A binder for the ribonuclease P protein component of Candidatus Moranbacteria faces a mixed chemical problem. The site combines exposed strand backbone, aromatic rings and positively charged side chains, which call for hydrogen bonds, close packing and compatible charges all at once.

Target sequence: MLPRKNRLLLLKDFEEIRRAGYFFSSGYIALKTKKNTGQASRFGFSIGIKFSSKAVERNRLKRQLREIIRKNINKIKTGQDTVIFVNKTKEKEFSSEKLETDLFSALKKARLIISIK

The binder is a nanobody, numbered sequentially along its chain rather than by an antibody scheme.

Starting sequence: EVQLVESGGGLVQAGDSLRLSCTASGRTSSIFAVAWFRQAPGKEREFVSVILLNFDLTDYADSVRGRFSISADSAKNTVYLQMNSLKPEDTAVYYCAVAVGDEGRYGPDEENYDHWGQGTQVTVSS

A model of the two together, with the target as the first chain:
């Protein structure tokens, strides 16, 4: 479970990040990111009805992505707010390995991966 | 291998609307993102809008946000720019540009885009 301090919760914060200038993408994942005023990085997911009309499918995908972030939070820079988007596809099931690969590739392009290790 | 044709430009009065089209041909299956840029006389070309096709994600320059809308019709290999509430400041040559592939950074930088159209003139009289 992703801790509350790492969750992007307010609609205004999502909108502010959506106005950030660049998308970073790899495979099934796209993201936007913006420096925040706090210490903890926060993550939000923009996975709506356009992705799937079925709440079960949307919630499963959000859960997979949250778990990937939770397990790897120490590898991700602090002080950033990030909104994660997923490619529209006919298949609504994704392997965790492919999602993790794509998410980290996109984070690396956005310079959000800690380079020490 | 990707060719782009813009259309829909013209002369209109302030407050009018226009819809620009960008139709792609050739190896269009690799197109990942489509952007509109514009260049006013004597000025540098500037970003207007972008759509990431497979994500149906859009973004806009602040100067057009709320007035312009980008959309795609994949069946026609066409991206549209709906321009409402036009102002004399919107007068420019409008270019569509595409990025191919499935990874990268996409936004206001011209270097993010691989193929460009020839442009269509939009003139807004006061």
């Amino acid at each position: 479970m992703l801790p509350r301090k790492n969750r992007l919760l307010l609609l205004k914060d999502f909108e502010e990040i959506r106005r950030a200038g660049y998308f970073f993408s790899s495979g099934y994942i796209a993201l936007k990111t913006k420096k925040n005023t706090g210490q903890a990085s926060r993550f939000g997911f923009s996975i709506g009805i356009k992705f799937s009309s079925k709440a079960v499918e949307r919630n499963r995908l959000k859960r997979q992505l949250r778990e990937i972030i939770r397990k790897n939070i120490n590898k991700i820079k602090t002080g950033q707010d990030t909104v994660i988007f997923v490619n529209k596809t006919k298949e609504k099931e994704f392997s965790s390995e492919k999602l993790e690969t794509d998410l980290f590739s996109a984070l690396k392009k956005a310079r959000l991966i800690i380079s020490i290790k | 291998e990707v060719q782009l044709v813009e259309s829909g430009g013209g002369l209109v009065q302030a407050g009018d609307s226009l819809r620009l089209s960008c139709t792609a041909s050739g190896r269009t299956s690799s197109i990942f993102a489509v952007a509109w840029f514009r260049q006013a006389p004597g000025k540098e070309r500037e970003f207007v809008s972008v759509i990431l096709l497979n994500f149906d994600l859009t973004d806009y320059a602040d100067s057009v946000r709320g007035r312009f809308s980008i959309s795609a019709d994949s069946a026609k290999n066409t991206v549209y720019l709906q321009m409402n509430s036009l102002k004399p400041e919107d007068t420019a040559v409008y270019y569509c540009a595409v990025a191919v592939g499935d990874e990268g950074r996409y936004g206001p930088d011209e270097e993010n885009y691989d193929h460009w159209g020839q442009g269509t003139q939009v003139t807004v009289s006061s």

All structures here are modeled, so every effect on binding is a prediction, not a measurement. Each variant makes substitutions in the incumbent, the best binder so far, and is compared with it.

Problem: Does Leu52 to Phe strengthen, weaken or preserve binding?

Solution: It weakens it greatly, by this estimate. Leu52, in CDR2, packs against the target's Phe23. With Phe there, no reliable complex emerges, so the larger, stiffer ring may not fit. The starting design remains the incumbent.

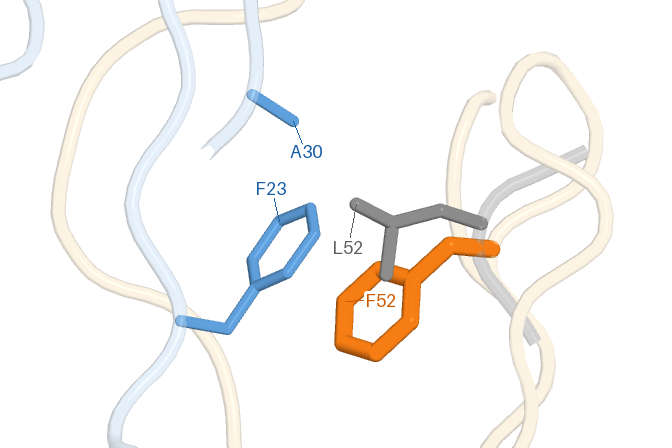
Leu52 to Phe near target Phe23 and Ala30, with the old side chain gray, the new one orange and target residues blue. The close-ups each come from a single predicted structure, whose polar contacts are dashed; some don't hold up in repeat predictions, and the text doesn't count them.

Problem: Up, down or flat: binding after Asn54 to Leu, Leu57 to Thr and Asp102 to Phe?

Solution: Far down, in the prediction. Asn54 and Asp102 make backbone hydrogen bonds to target Lys88 and Gly27, while Leu57 lies against target Phe23 and Phe85. The variant finds no dependable placement. Smaller, polar Thr may cover those rings poorly, but the three effects cannot be separated.

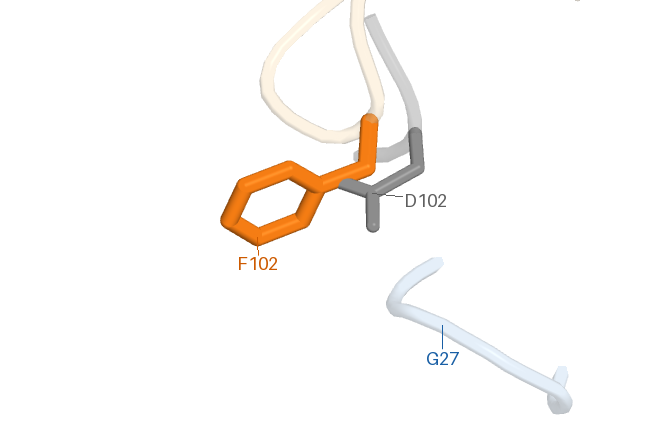
Asp102 to Phe beside target Gly27, overlaid on the earlier design's pose.

Problem: Are Asp59 to Met, Gly104 to Gln and Tyr106 to Trp good or bad news for binding?

Solution: Very bad news, as modeled. Asp59 forms a salt bridge with target Lys32, and CDR3's Gly104 and Tyr106 pair backbone to backbone with target Ser25 and Phe23. The variant's binding mode is uncertain. Lost charge or added bulk along the strand could be responsible.

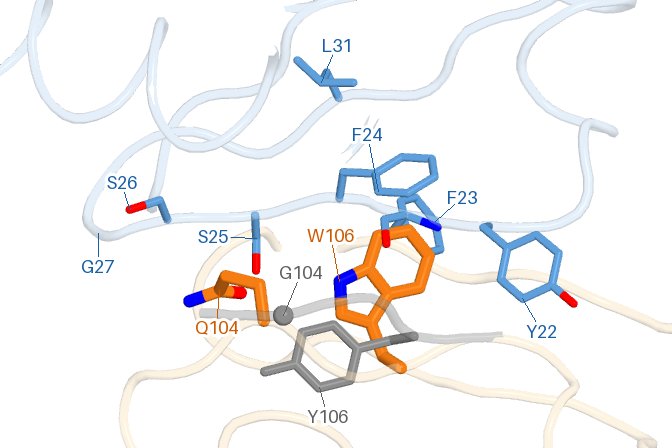
Tyr106 to Trp and Gly104 to Gln along target Tyr22 to Gly27, overlaid on the earlier design's pose.

Problem: What happens to binding in the Phe32 to His variant?

Solution: It is predicted to go up. In CDR1, Phe32 merely rests against target Ser25, whereas His32 hydrogen-bonds to it. A ring with polar nitrogens plausibly suits a serine neighbor better. This variant becomes the incumbent.

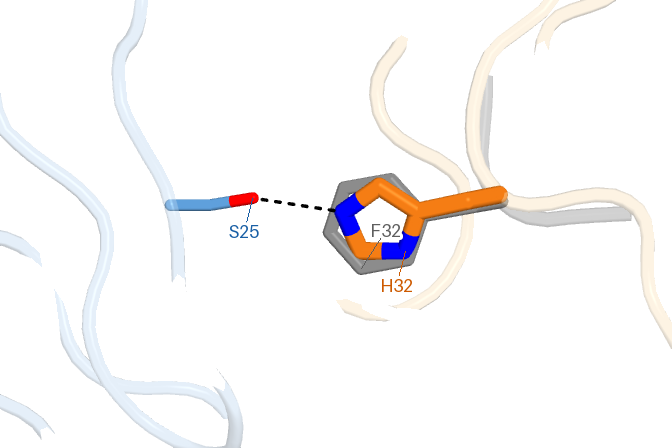
Phe32 to His beside target Ser25.

Problem: Would a variant with Asp102 to Glu, Pro108 to Arg and Asn112 to Gly bind more weakly than the incumbent, or more strongly?

Solution: More weakly, the prediction suggests. Position 102 loses its backbone hydrogen bond to target Gly27 and only grazes that loop. Arg108 meets target Gly21 instead of Tyr22, and Gly112 gives up a faint contact with the same tyrosine. CDR3 seems to loosen, though no single substitution can be blamed.

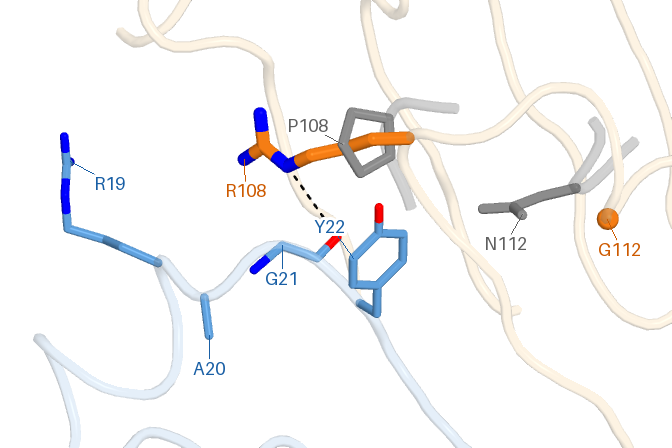
Pro108 to Arg and Asn112 to Gly near target Arg19, Ala20, Gly21 and Tyr22.

Problem: Do Leu52 to Glu, Phe55 to Arg and Asp102 to Glu strengthen, weaken or preserve binding?

Solution: They weaken it severely, by this estimate. In the incumbent, CDR2's Phe55 nestles among target Tyr28, Ile29, Ala30, Phe85, Val86 and Asn87. The variant yields no trustworthy complex. Charges at 52 and 55 are probably costly to bury against largely nonpolar partners.

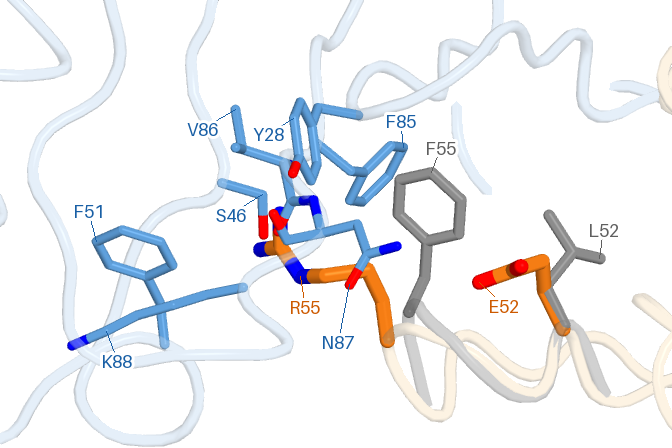
Phe55 to Arg and Leu52 to Glu near target Tyr28, Phe85 and Val86, overlaid on the earlier design's pose.

Problem: Up, down or flat: binding after Leu52 to Glu, Phe55 to Met and Pro108 to Leu?

Solution: Sharply down, as computed. Leu52's packing on target Phe23, Phe55's broad contact and Pro108's packing on target Tyr22 all change together, and the docking becomes unreliable. Met and Leu keep nonpolar character but not ring shape, and Glu52 is again a suspect.

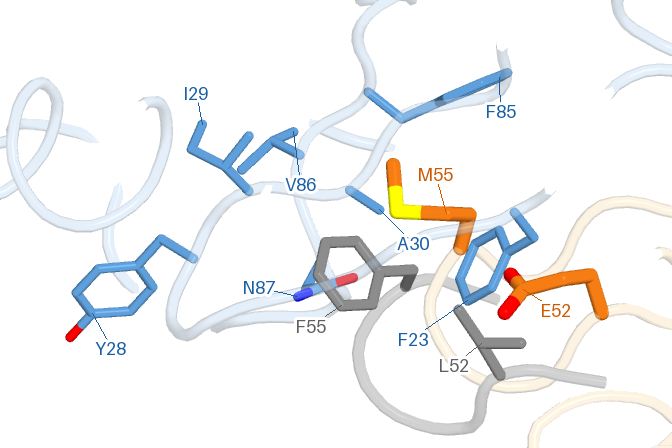
Phe55 to Met and Leu52 to Glu near target Phe23, Tyr28 and Phe85.

Problem: Is Leu52 to Trp good or bad news for binding?

Solution: Very bad news, according to the prediction. Replacing the leucine against target Phe23 leaves no convincing arrangement of the two proteins. As with Phe, an aromatic ring seems too bulky here.

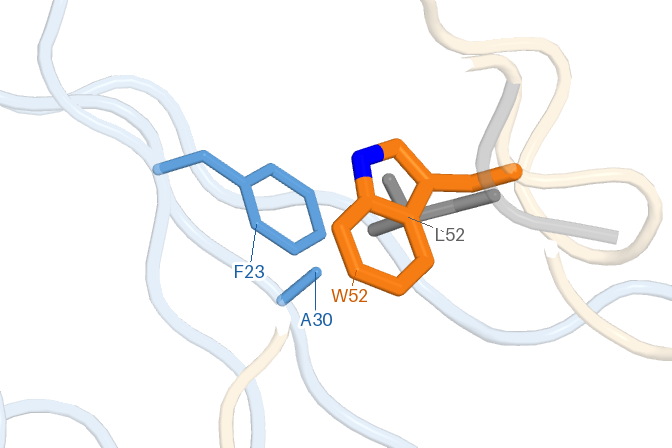
Leu52 to Trp near target Phe23 and Ala30.

Problem: What happens to binding in the Phe55 to Trp variant?

Solution: It is predicted to fall steeply. Trp55 keeps all of Phe55's partners, reaches target Ser25 and hydrogen-bonds to the backbone of target Tyr28, while the binder's His32 loses its bond to Ser25. These contacts do not explain so large a drop, and they show that touching more need not help.

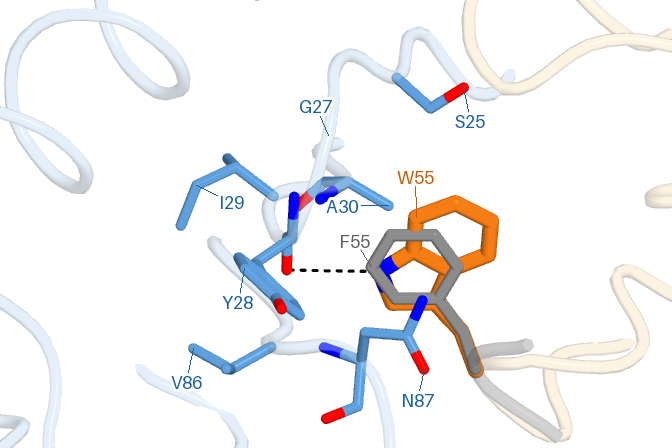
Phe55 to Trp among target Ser25, Tyr28, Ala30 and Val86.

Problem: Would a variant with Asn54 to Tyr, Arg105 to Glu and Tyr106 to His bind more weakly than the incumbent, or more strongly?

Solution: More strongly, the prediction suggests. Asn54 only brushes target Lys88 in the incumbent, whereas Tyr54 makes a backbone hydrogen bond to it. Glu105 keeps arginine's packing on target Tyr22 and Phe24 and adds a hydrogen bond to Tyr22; its negative charge may also suit this basic protein. His106 retains the contacts with target Phe23, gains packing on Phe24 and hydrogen-bonds to Ser25.

Elsewhere, the binder's Thr58 gains a backbone hydrogen bond with target Arg18. Its His32 and Glu103 lose bonds to target Ser25 and Ser26, and its Arg65 stops packing on target Arg19. The credit belongs to the three substitutions jointly, and all pass into the new incumbent alongside His32.

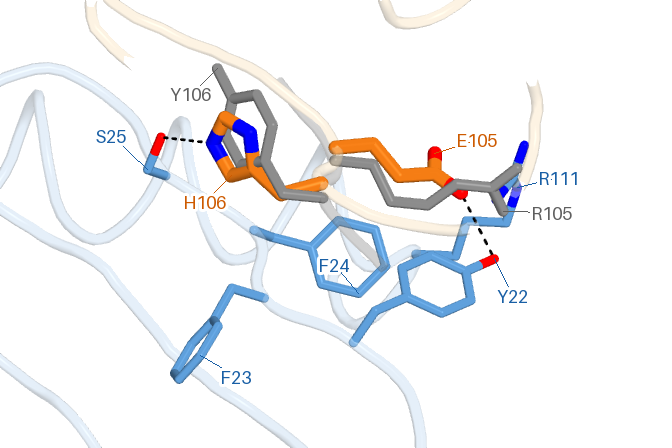
Arg105 to Glu and Tyr106 to His near target Tyr22, Phe23, Phe24 and Ser25.

Problem: Does Gly104 to Trp strengthen, weaken or preserve binding?

Solution: It weakens it greatly, by this estimate. Gly104 hydrogen-bonds to the backbone of target Ser25, and with Trp no dependable complex forms. Such a close approach may require glycine's small size or its backbone freedom.

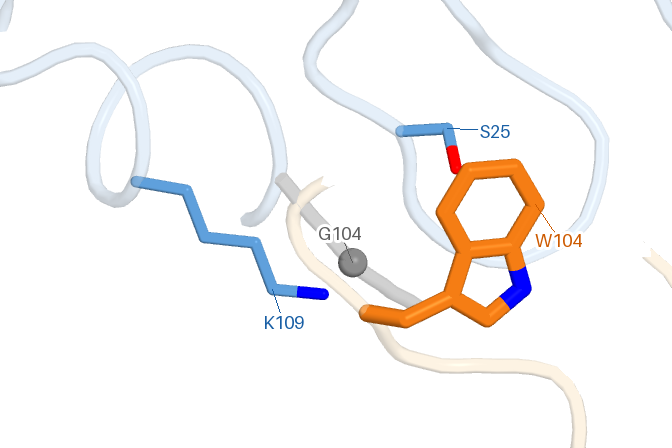
Gly104 to Trp near target Ser25 and Lys109.

Problem: Up, down or flat: binding after Leu52 to Pro?

Solution: Far down, as modeled. The binder has no settled position once Leu52's packing on target Phe23 is gone. Proline offers less reach and may distort CDR2. Since larger and charged replacements also fare badly, the position appears to need leucine's particular nonpolar shape.

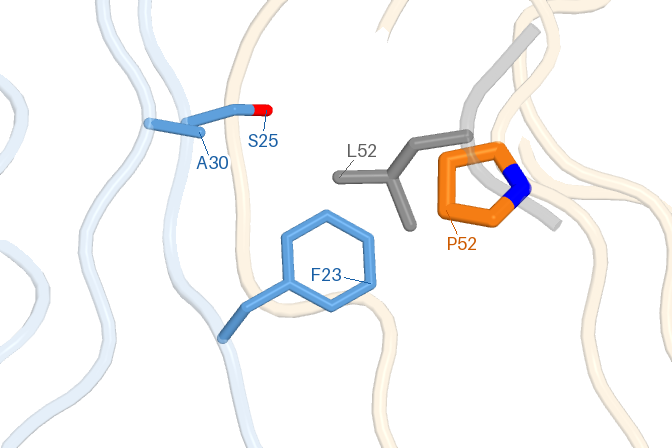
Leu52 to Pro near target Phe23, Ser25 and Ala30.

Problem: Is Asp59 to Leu good or bad news for binding?

Solution: Very bad news, as computed. Asp59 packs on target Phe23 and pairs with target Lys32, whereas Leu59 only skims them and their neighbors. The binder also loses Thr58's bond to Arg18, Glu105's bond to Tyr22 and Phe55's contact with Ser25. The salt bridge probably helps seat the wider interface.

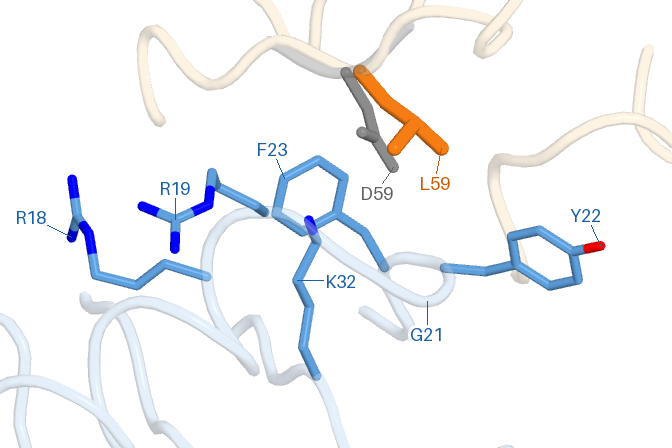
Asp59 to Leu near target Arg18, Phe23 and Lys32.

Problem: What happens to binding in the variant with Phe55 to Met, Leu57 to Ser and Asp59 to Gly?

Solution: It is expected to drop heavily. CDR2 gives up Phe55's ring, Leu57's cover over target Phe23 and Phe85, and Asp59's charge, and no credible complex remains. Any of these losses could contribute.

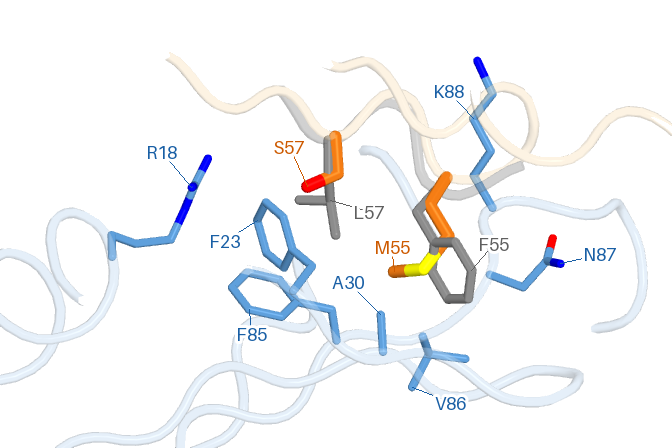
Phe55 to Met and Leu57 to Ser near target Phe23, Ala30 and Phe85, overlaid on the earlier design's pose.

Problem: Would a variant with Phe55 to Leu, Asp102 to Gly and Gly104 to Ser bind more weakly than the incumbent, or more strongly?

Solution: Much more weakly, the prediction suggests. The substitutions shrink the side chain in Phe55's pocket and alter the residues bonded to target Gly27 and Ser25. The resulting placement is unreliable, so their individual roles stay unresolved.

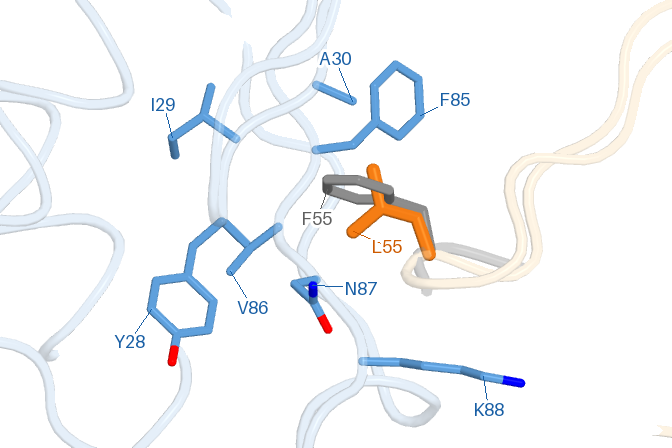
Phe55 to Leu near target Tyr28, Ala30 and Phe85, overlaid on the earlier design's pose.

The best design overall carries Phe32 to His, Asn54 to Tyr, Arg105 to Glu and Tyr106 to His. Its interface is confidently modeled, and it is predicted to bind far better than the start.

Final sequence: EVQLVESGGGLVQAGDSLRLSCTASGRTSSIHAVAWFRQAPGKEREFVSVILLYFDLTDYADSVRGRFSISADSAKNTVYLQMNSLKPEDTAVYYCAVAVGDEGEHGPDEENYDHWGQGTQVTVSS

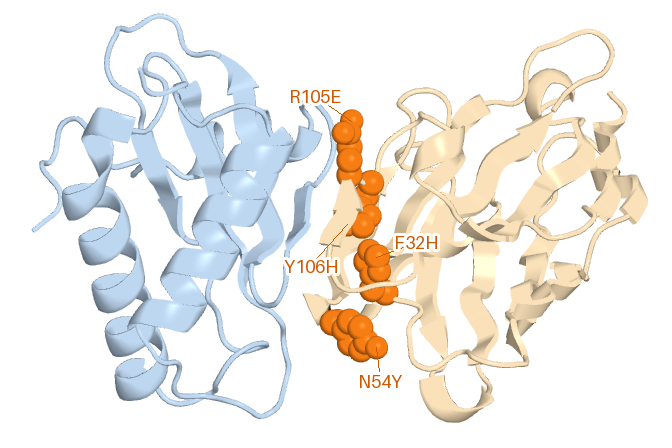
The final complex, with the target pale blue, the binder pale orange and side chains that differ from the start as orange spheres.

For this target, the predictions favor a closely fitted nonpolar CDR2: Leu52 and Leu57 on target Phe23, and Phe55 between the target's Tyr28 and Phe85 segments. Beside these, acidic Asp56 and Asp59 meet target Lys50 and Lys32. CDR3 pairs with the target backbone through Asp102, Gly104 and His106, while Glu105 and Pro108 pack on target Tyr22. Near target Ser25, polar rings appear welcome: His32 on its own, and His106 together with Tyr54 and Glu105.

The predictions argue against aromatics or proline at 52, Trp at 55, bulk at 104 and losing the charge at 59. Charges at 52 or 55, nonaromatic residues at 55 and small polar residues at 57 also look unfavorable, although that evidence comes only from combined substitutions.